# Reading a minibinder interface on a sigma factor domain protein

A tyrosine flanked by two phenylalanines marks the binding site on this target, an RNA polymerase sigma factor 70 region 4 type 2 domain-containing protein from Eubacteriales. All structures and outcomes here are computed predictions, untested by experiment.

Target sequence: MKKDDLEQIYKTYYHEIYLYALSLCKNTLEAEEITSDTFYKALLCAELQNESIKYWLLRVCKNIFIDQARQKKRRPVTPLEDIGSPSYDNVLERMIQNEDAKVLYHCILQLPDRYRELIYMFYFMNYSLKEIAHFTCQSTGTTRTALCRSRDKLRSILEREGYYEFP

Starting binder, 80 residues: SKKAERKAYRDSDKALAEVIKKMREVNKIYEKLIDEAKKAGDKKLAEELEAGHYNFKEYQRNVNIGALVELLRLDYRILQ

Predicted structure:
């Protein structure tokens, strides 16, 4: 891949890929590493990118995450550190101007992995249900049902946590 | 009461879906224009379009999050 092309791809997609990595691993340091590895792999792969470069980068990102998860038989017991850590404040706050978003982030981090990924793709990354369904190789109907369930779960978490900032 | 709640959820989902559909159309236009500018070798135009596209994506993200917050607030109030 040409140097100028990679630089533009990085500027264009860095925050989107980081958000996706964060949706997968919930760990700021791991998400930063996966994001860097994703773009490094793009640099080394000077191949055909006729598929949308966006979807290709997402697939590389997810594959790196899956490979790392397979190599780790035991997960570190620190996923809660991301809930109240600087990663929550770094990227997402700069991209989001809604004051209620902080409350929402705490609830989103408590979602099952599948639902959290879906919420990120649909709401933070602005993907349509059809695009998500295509990326995940599932029907649009299945994806719509999962989105409804993810919102229901998010609502339950909000109620359980007693967030009165939602009058 | 339950009927009213379900209608409010459907109306909110329809409105959000329509907004997201329109914003996605704008994103596709940006992608096409950027691709065309790069193919034509007009690096300055491509860079200007990419910057505009980035700003639009940030706007979209804020709209989407705001809509989710409002949808959850509506559900929360109805469930109270």

The target's aromatic trio is F122, Y123 and F124. At the start, the binder's first helix rests L16 against it and pairs D13 with target R151, while the second helix supplies the remaining contacts. Each trial makes substitutions in the binder and is compared with the parent, the best design so far.

## Trial 1

What does R to K at position 24 do? Predicted affinity stays about the same. On the first helix, R24 only grazes target N126, S128 and E131, whereas K24 forms a salt bridge with E131. Such a pairing may gain little over leaving both charges in water. The parent stays.

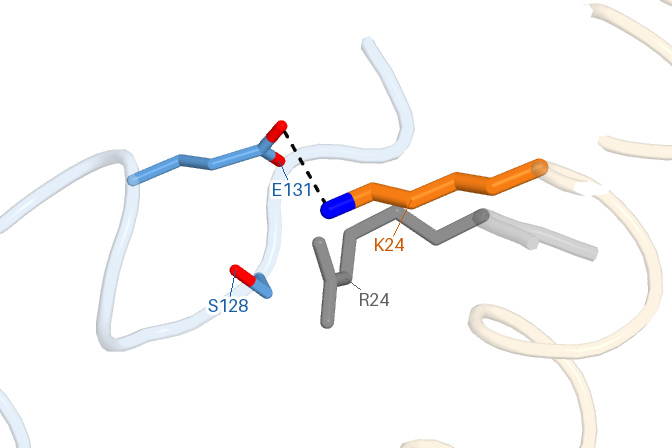
R to K at position 24, with the old side chain in gray, the new one in orange, and target S128 and E131 in blue. Here and below, any dashes link polar atoms that lie close in one sampled model; only those that persist from model to model count as bonds in the text.

## Trial 2

How does L to F at position 68 fare? Predicted binding is weaker, and the substitution is dropped. From the second helix, L68 nestles against target L104 and Y123. With F68, the binder cannot be placed reliably. Both side chains are hydrophobic, so the likely difficulty is fitting a broad, rigid ring into space that suits leucine.

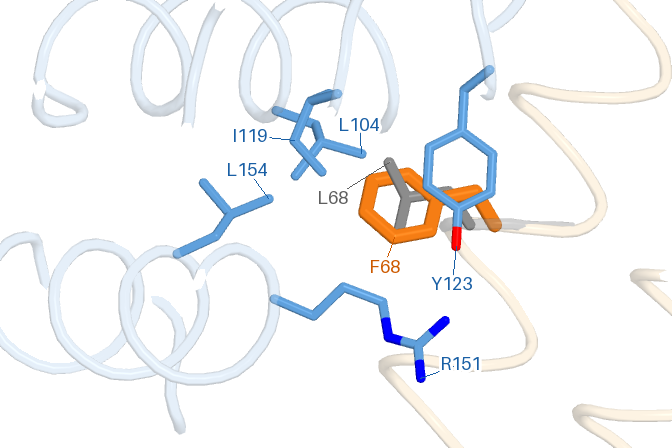
L to F at position 68, among target L104, I119, Y123, R151 and L154.

## Trial 3

Does K to R at position 43 matter? The modelled interface is about as good as before. Neither side chain, early in the second helix, keeps a lasting contact with the target, and the positive charge is preserved. Elsewhere, binder Y76 gains packing with target Y164 while binder L71 loses it with target R151. The parent is retained.

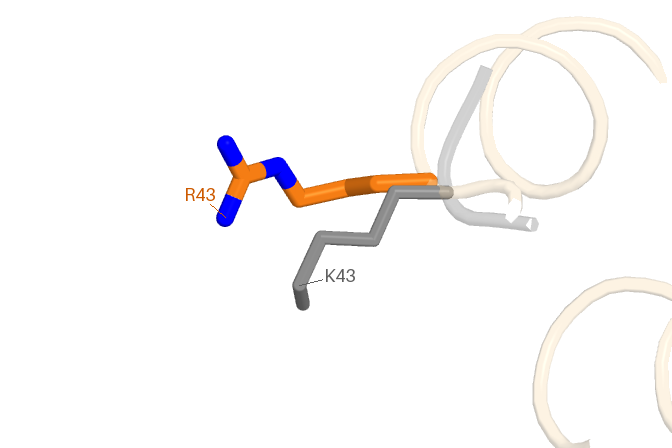
K to R at position 43, with the old binder overlaid on the new pose and no target residue near enough to draw.

## Trial 4

What follows from N to Q at position 62? Predicted affinity holds level, so N62 remains. This second-helix asparagine only brushes target M95 and Q97. Glutamine, one carbon longer, reaches the M95 backbone with a hydrogen bond, though the cost of ordering a longer side chain may offset it.

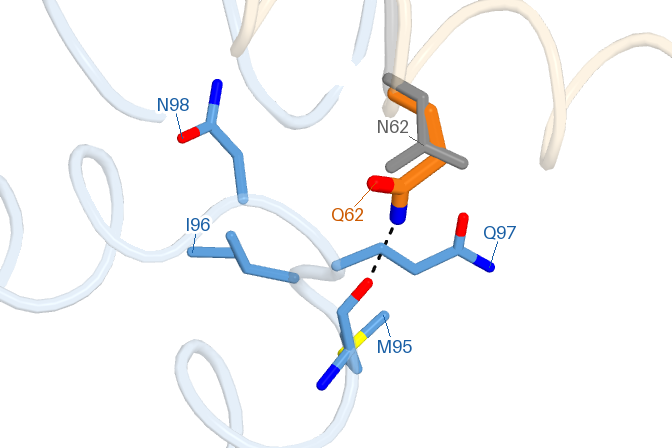
N to Q at position 62, beside target M95, I96, Q97 and N98.

## Trial 5

What happens with D to E at position 75 and R to W at position 77? Predicted binding is essentially unchanged, and neither is kept. Both original residues lie in the binder's tail loop without settled contacts, and W77 finds none either. E75 packs and forms a salt bridge with target R155, but also approaches the negative target D152. Attraction and repulsion may roughly cancel.

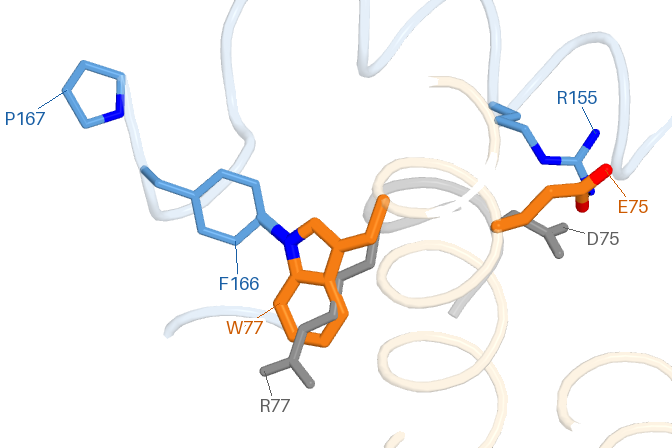
D to E at position 75 and R to W at position 77, with target R155, F166 and P167.

## Trial 6

How does the design respond to Y to T at position 54? There is no clear change in predicted affinity. On the second helix, Y54 lies against target H15, a contact the much shorter threonine does not maintain. That ring packing therefore seems to contribute little. The parent stands.

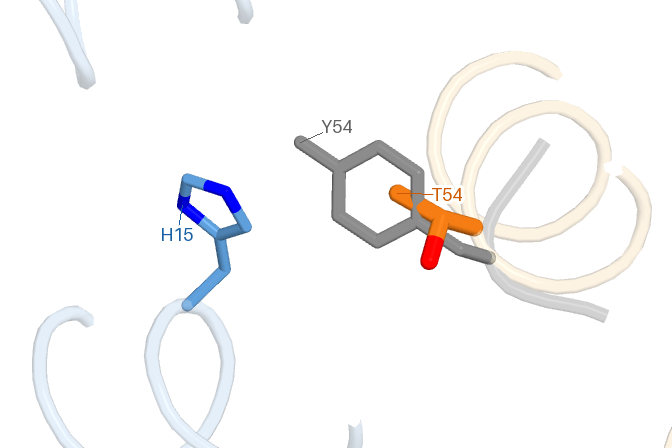
Y to T at position 54, near target H15.

## Trial 7

What comes of D to I at position 75 with R to K at position 77? The modelled interface deteriorates, and both are discarded. Neither loop position holds the target steadily in the parent, yet the variant has no dependable binding arrangement. The contacts do not explain this, and the two effects cannot be separated.

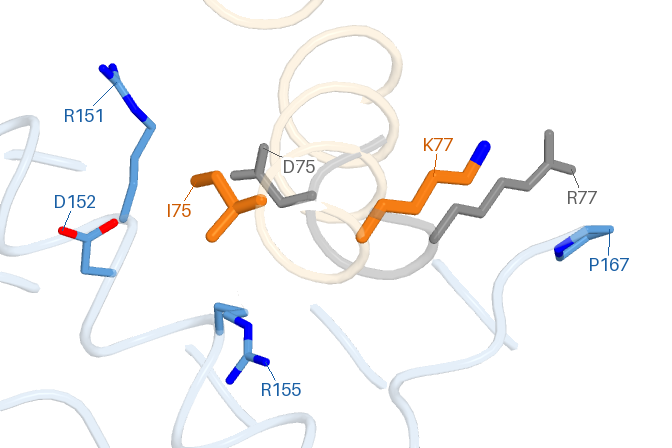
D to I at position 75 and R to K at position 77, with target R151, D152, R155 and P167.

## Trial 8

What do D to Y at position 13 and I to F at position 65 do together? Predicted affinity is much the same, so the parent continues. Position 13 trades its salt bridge with target R151 for a hydrogen bond. On the second helix, I65 touches target F124, while F65 also reaches I96, A101 and L104. The binder shifts, and its L16 and L71 lose some packing. Wider hydrophobic contact may balance these losses.

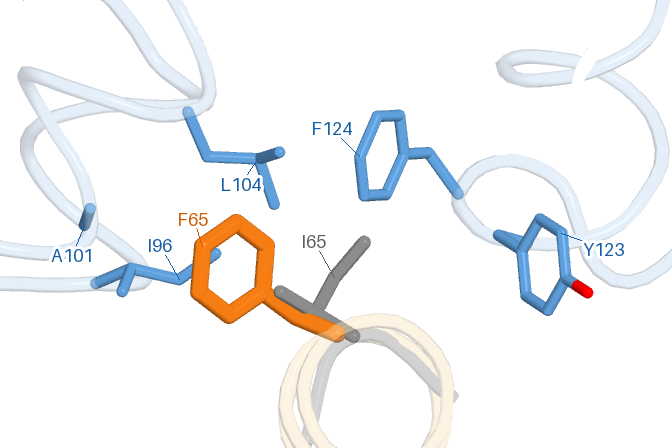
I to F at position 65, among target I96, A101, L104, Y123 and F124.

## Trial 9

How do L to A at position 68 and L to K at position 72 fare? Predicted affinity falls, and both leucines stay. A helical turn apart, L68 meets target L104 and Y123, and L72 meets target L154 and R155. The variant yields no trustworthy pose. Alanine probably leaves a cavity, and lysine would bring positive charge near R155, but either could be responsible.

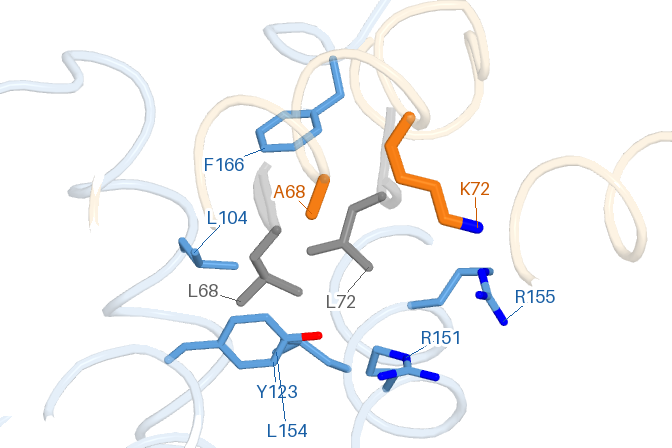
L to A at position 68 and L to K at position 72, overlaid on the parent's pose near target L104, Y123, L154 and R155.

## Trial 10

What is the effect of N to L at position 64 with I to W at position 65? Predicted binding is weaker, so neither is adopted. Binder N64 packs against target Y123 and hydrogen bonds to its backbone and to target N126, while binder I65 leans on target F124. The variant's placement is uncertain. Leucine's side chain cannot make those bonds, and tryptophan may be too bulky, though neither explanation is tested alone.

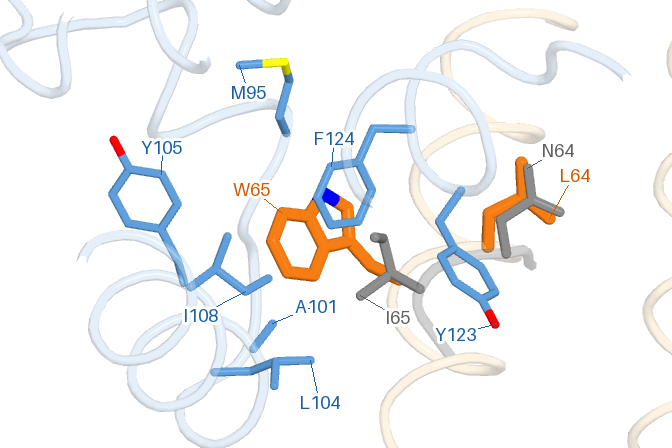
N to L at position 64 and I to W at position 65, with target residues including L104, I108, Y123 and F124.

## Trial 11

What happens with I to K at position 20 and Y to K at position 76? Predicted affinity rises sharply, and this variant becomes the parent. On the first helix, I20 scarcely reaches target F122 and N126. K20 lies along target F122, N126 and Y127 and hydrogen bonds to the backbones of F122 and Y127. Lysine seems well suited here, with a long carbon stem for packing and an amino tip for backbone carbonyls.

In the loop, position 76 merely swaps a glancing contact with target Y163 for one with D100. Binder Y9 also gains packing with target C148, while binder N64 loses its bond to the target Y123 backbone. The contacts point toward K20, but the paired substitutions leave that unproven.

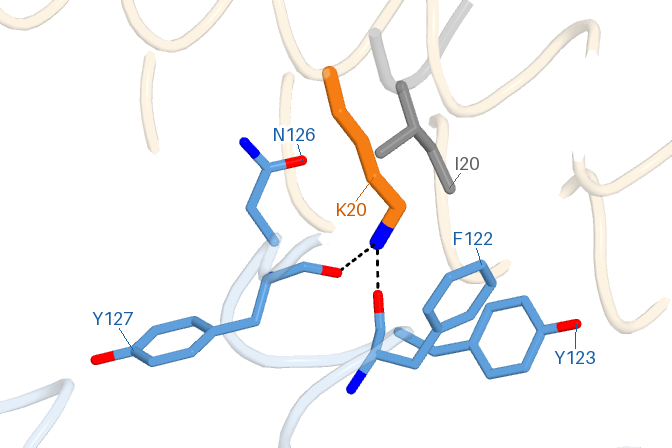
I to K at position 20, with target F122, Y123, N126 and Y127.

## Trial 12

What does R to H at position 6 do? The modelled interface neither improves nor deteriorates appreciably. Near the start of the first helix, R6 touches target C148 and forms a salt bridge with target D152. H6 packs against both and hydrogen bonds to D152, apparently a fair exchange. R6 is retained.

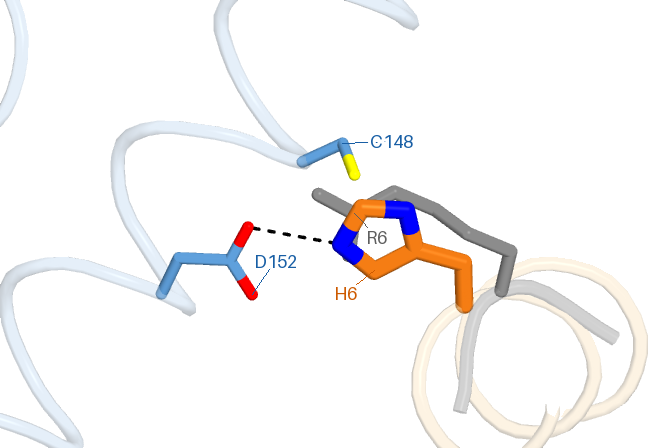
R to H at position 6, beside target C148 and D152.

## Trial 13

What follows from R to Y at position 61 with I to F at position 65? Predicted affinity falls, and the parent stays. Both original second-helix residues touch target F124. Y61 adds target V91 and M95, and F65 adds target I96, A101, L104 and I108, while binder V69 loses target D100. Broader contact does not account for the fall. Two rings a turn apart might crowd the patch, but neither can be singled out.

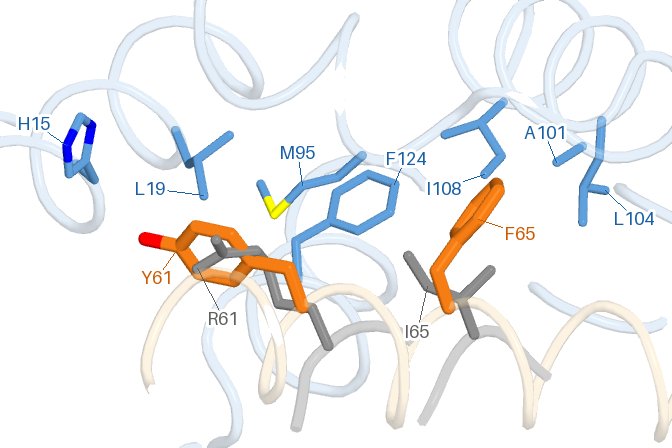
R to Y at position 61 and I to F at position 65, with target residues including M95, A101, L104, I108 and F124.

## Trial 14

How do R to K at position 24 and E to I at position 58 fare? Predicted binding is comparable to the parent's, and neither carries forward. Where R24 makes only faint contact, K24 again pairs with target E131 and now bonds to the target N126 backbone. On the second helix, I58 meets target M95 and Q97, where E58 had no stable partner. These additions bring no evident benefit.

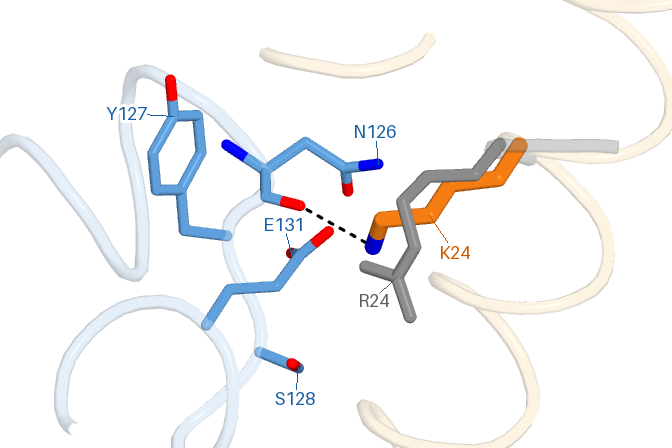
R to K at position 24, near target N126, Y127, S128 and E131.

## Trial 15

Does D to V at position 75 matter? Predicted affinity hardly moves, so D75 stays. The loop aspartate has no regular partner, whereas valine rests against target R155. Other contacts rearrange: binder V69 and R73 gain packing at the target's tail, while binder L72 loses it with target R155 and L158. The gains and losses may even out.

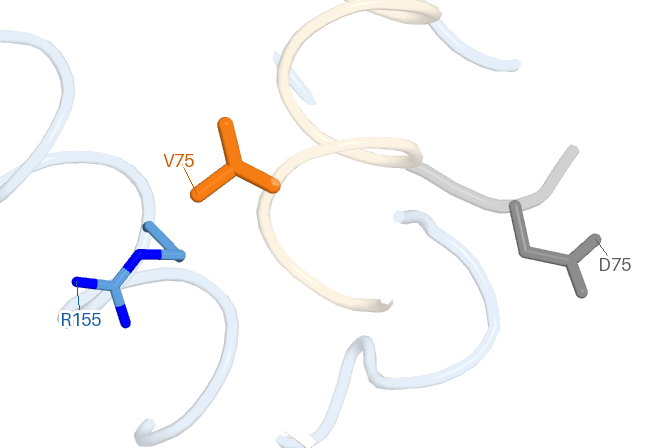
D to V at position 75 beside target R155, with the old binder overlaid on the new pose.

## Trial 16

What comes of K to S at position 76? Predicted binding remains similar, and the parent is kept. K76 skims target D100, while S76 touches target F166. Lysine thus appears dispensable here, which supports K20 as the source of the gain in trial 11, although removal of Y76 has not been tested alone.

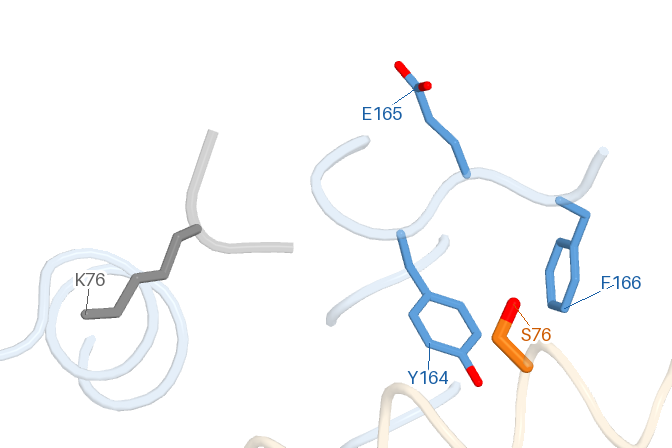
K to S at position 76 near target Y164, E165 and F166, with the old binder overlaid on the new pose.

## Trial 17

What is the effect of R to M at position 61? The modelled interface improves, and M61 joins the parent. R61 packs against target F124, while methionine keeps that contact and adds target L92 and M95. A flexible, uncharged side chain plausibly fits this hydrophobic patch without the cost of burying arginine's charge. Nearby, binder K57 and E58 gain packing with target H15 and M95, respectively.

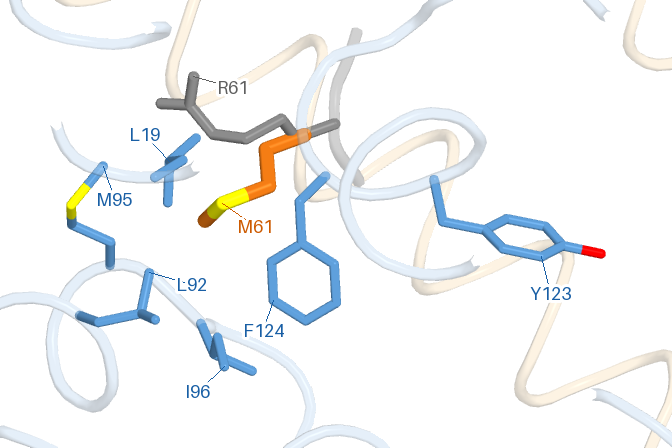
R to M at position 61, among target L19, L92, M95, I96, Y123 and F124.

## Trial 18

How does the design respond to L to V at position 68? Predicted binding is far weaker, and leucine stays. L68 sits against target L104, Y123 and R151, whereas the valine variant cannot be positioned with confidence. Valine is shorter and less favorable in a helix. Since the larger phenylalanine also lowers predicted affinity, this spot seems to select for shape as well as hydrophobicity.

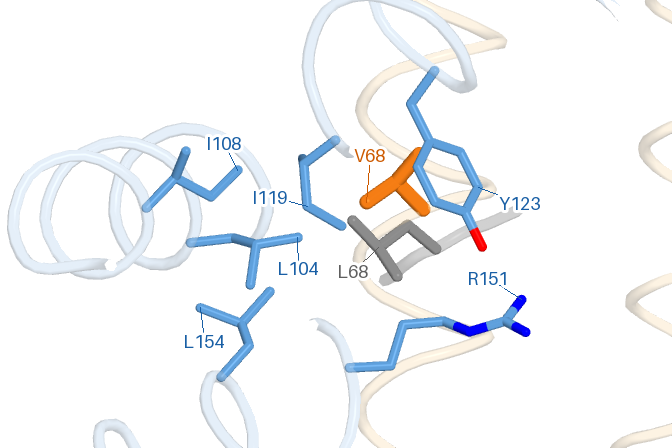
L to V at position 68, overlaid on the parent's pose among target residues including L104, Y123, R151 and L154.

## The resulting design and what the predictions favor

The best design overall comes from trial 17. It carries I to K at position 20, R to M at position 61 and Y to K at position 76. Its interface is modelled with confidence, and its predicted binding is far stronger than the starting design's.

Final sequence: SKKAERKAYRDSDKALAEVKKKMREVNKIYEKLIDEAKKAGDKKLAEELEAGHYNFKEYQMNVNIGALVELLRLDKRILQ

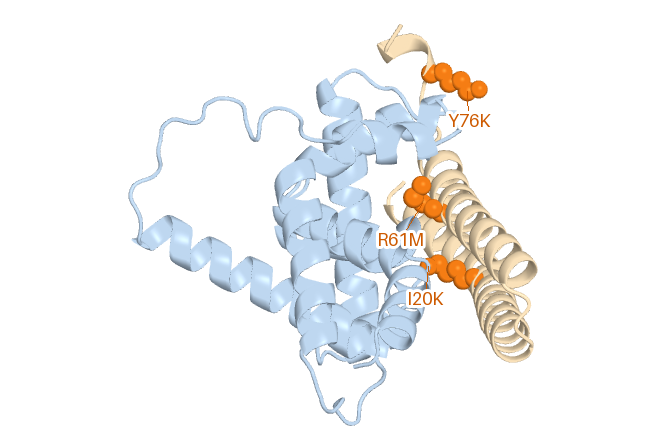
The whole final complex, with the target in pale blue, the binder in pale orange and side chains that differ from the start as orange spheres.

The predictions favor a hydrophobic stripe along the binder's second helix. Leucine at position 68, against target L104 and Y123, is the clearest preference. Flexible methionine suits position 61, and I65 and L72 extend the stripe across target F124 and L154.

Beside that stripe, they favor hydrogen bond donors: lysine at position 20 for the backbones of target F122 and Y127, and probably asparagine at position 64 for target N126. Binder R6 and D13 match the charges of target D152 and R151, though variants with hydrogen bonding replacements fare similarly. Binder positions 24, 43, 54, 62 and 76 tolerate the single substitutions tried.

The predictions argue against phenylalanine or valine at position 68. With less certainty, because the substitutions come in pairs, they also disfavor positive charge at position 72, rings at both 61 and 65, leucine at 64 with tryptophan at 65, and isoleucine at 75 with lysine at 77. Extra contacts alone often leave predicted affinity unchanged, so choose side chains whose shape and polarity match the surface they face.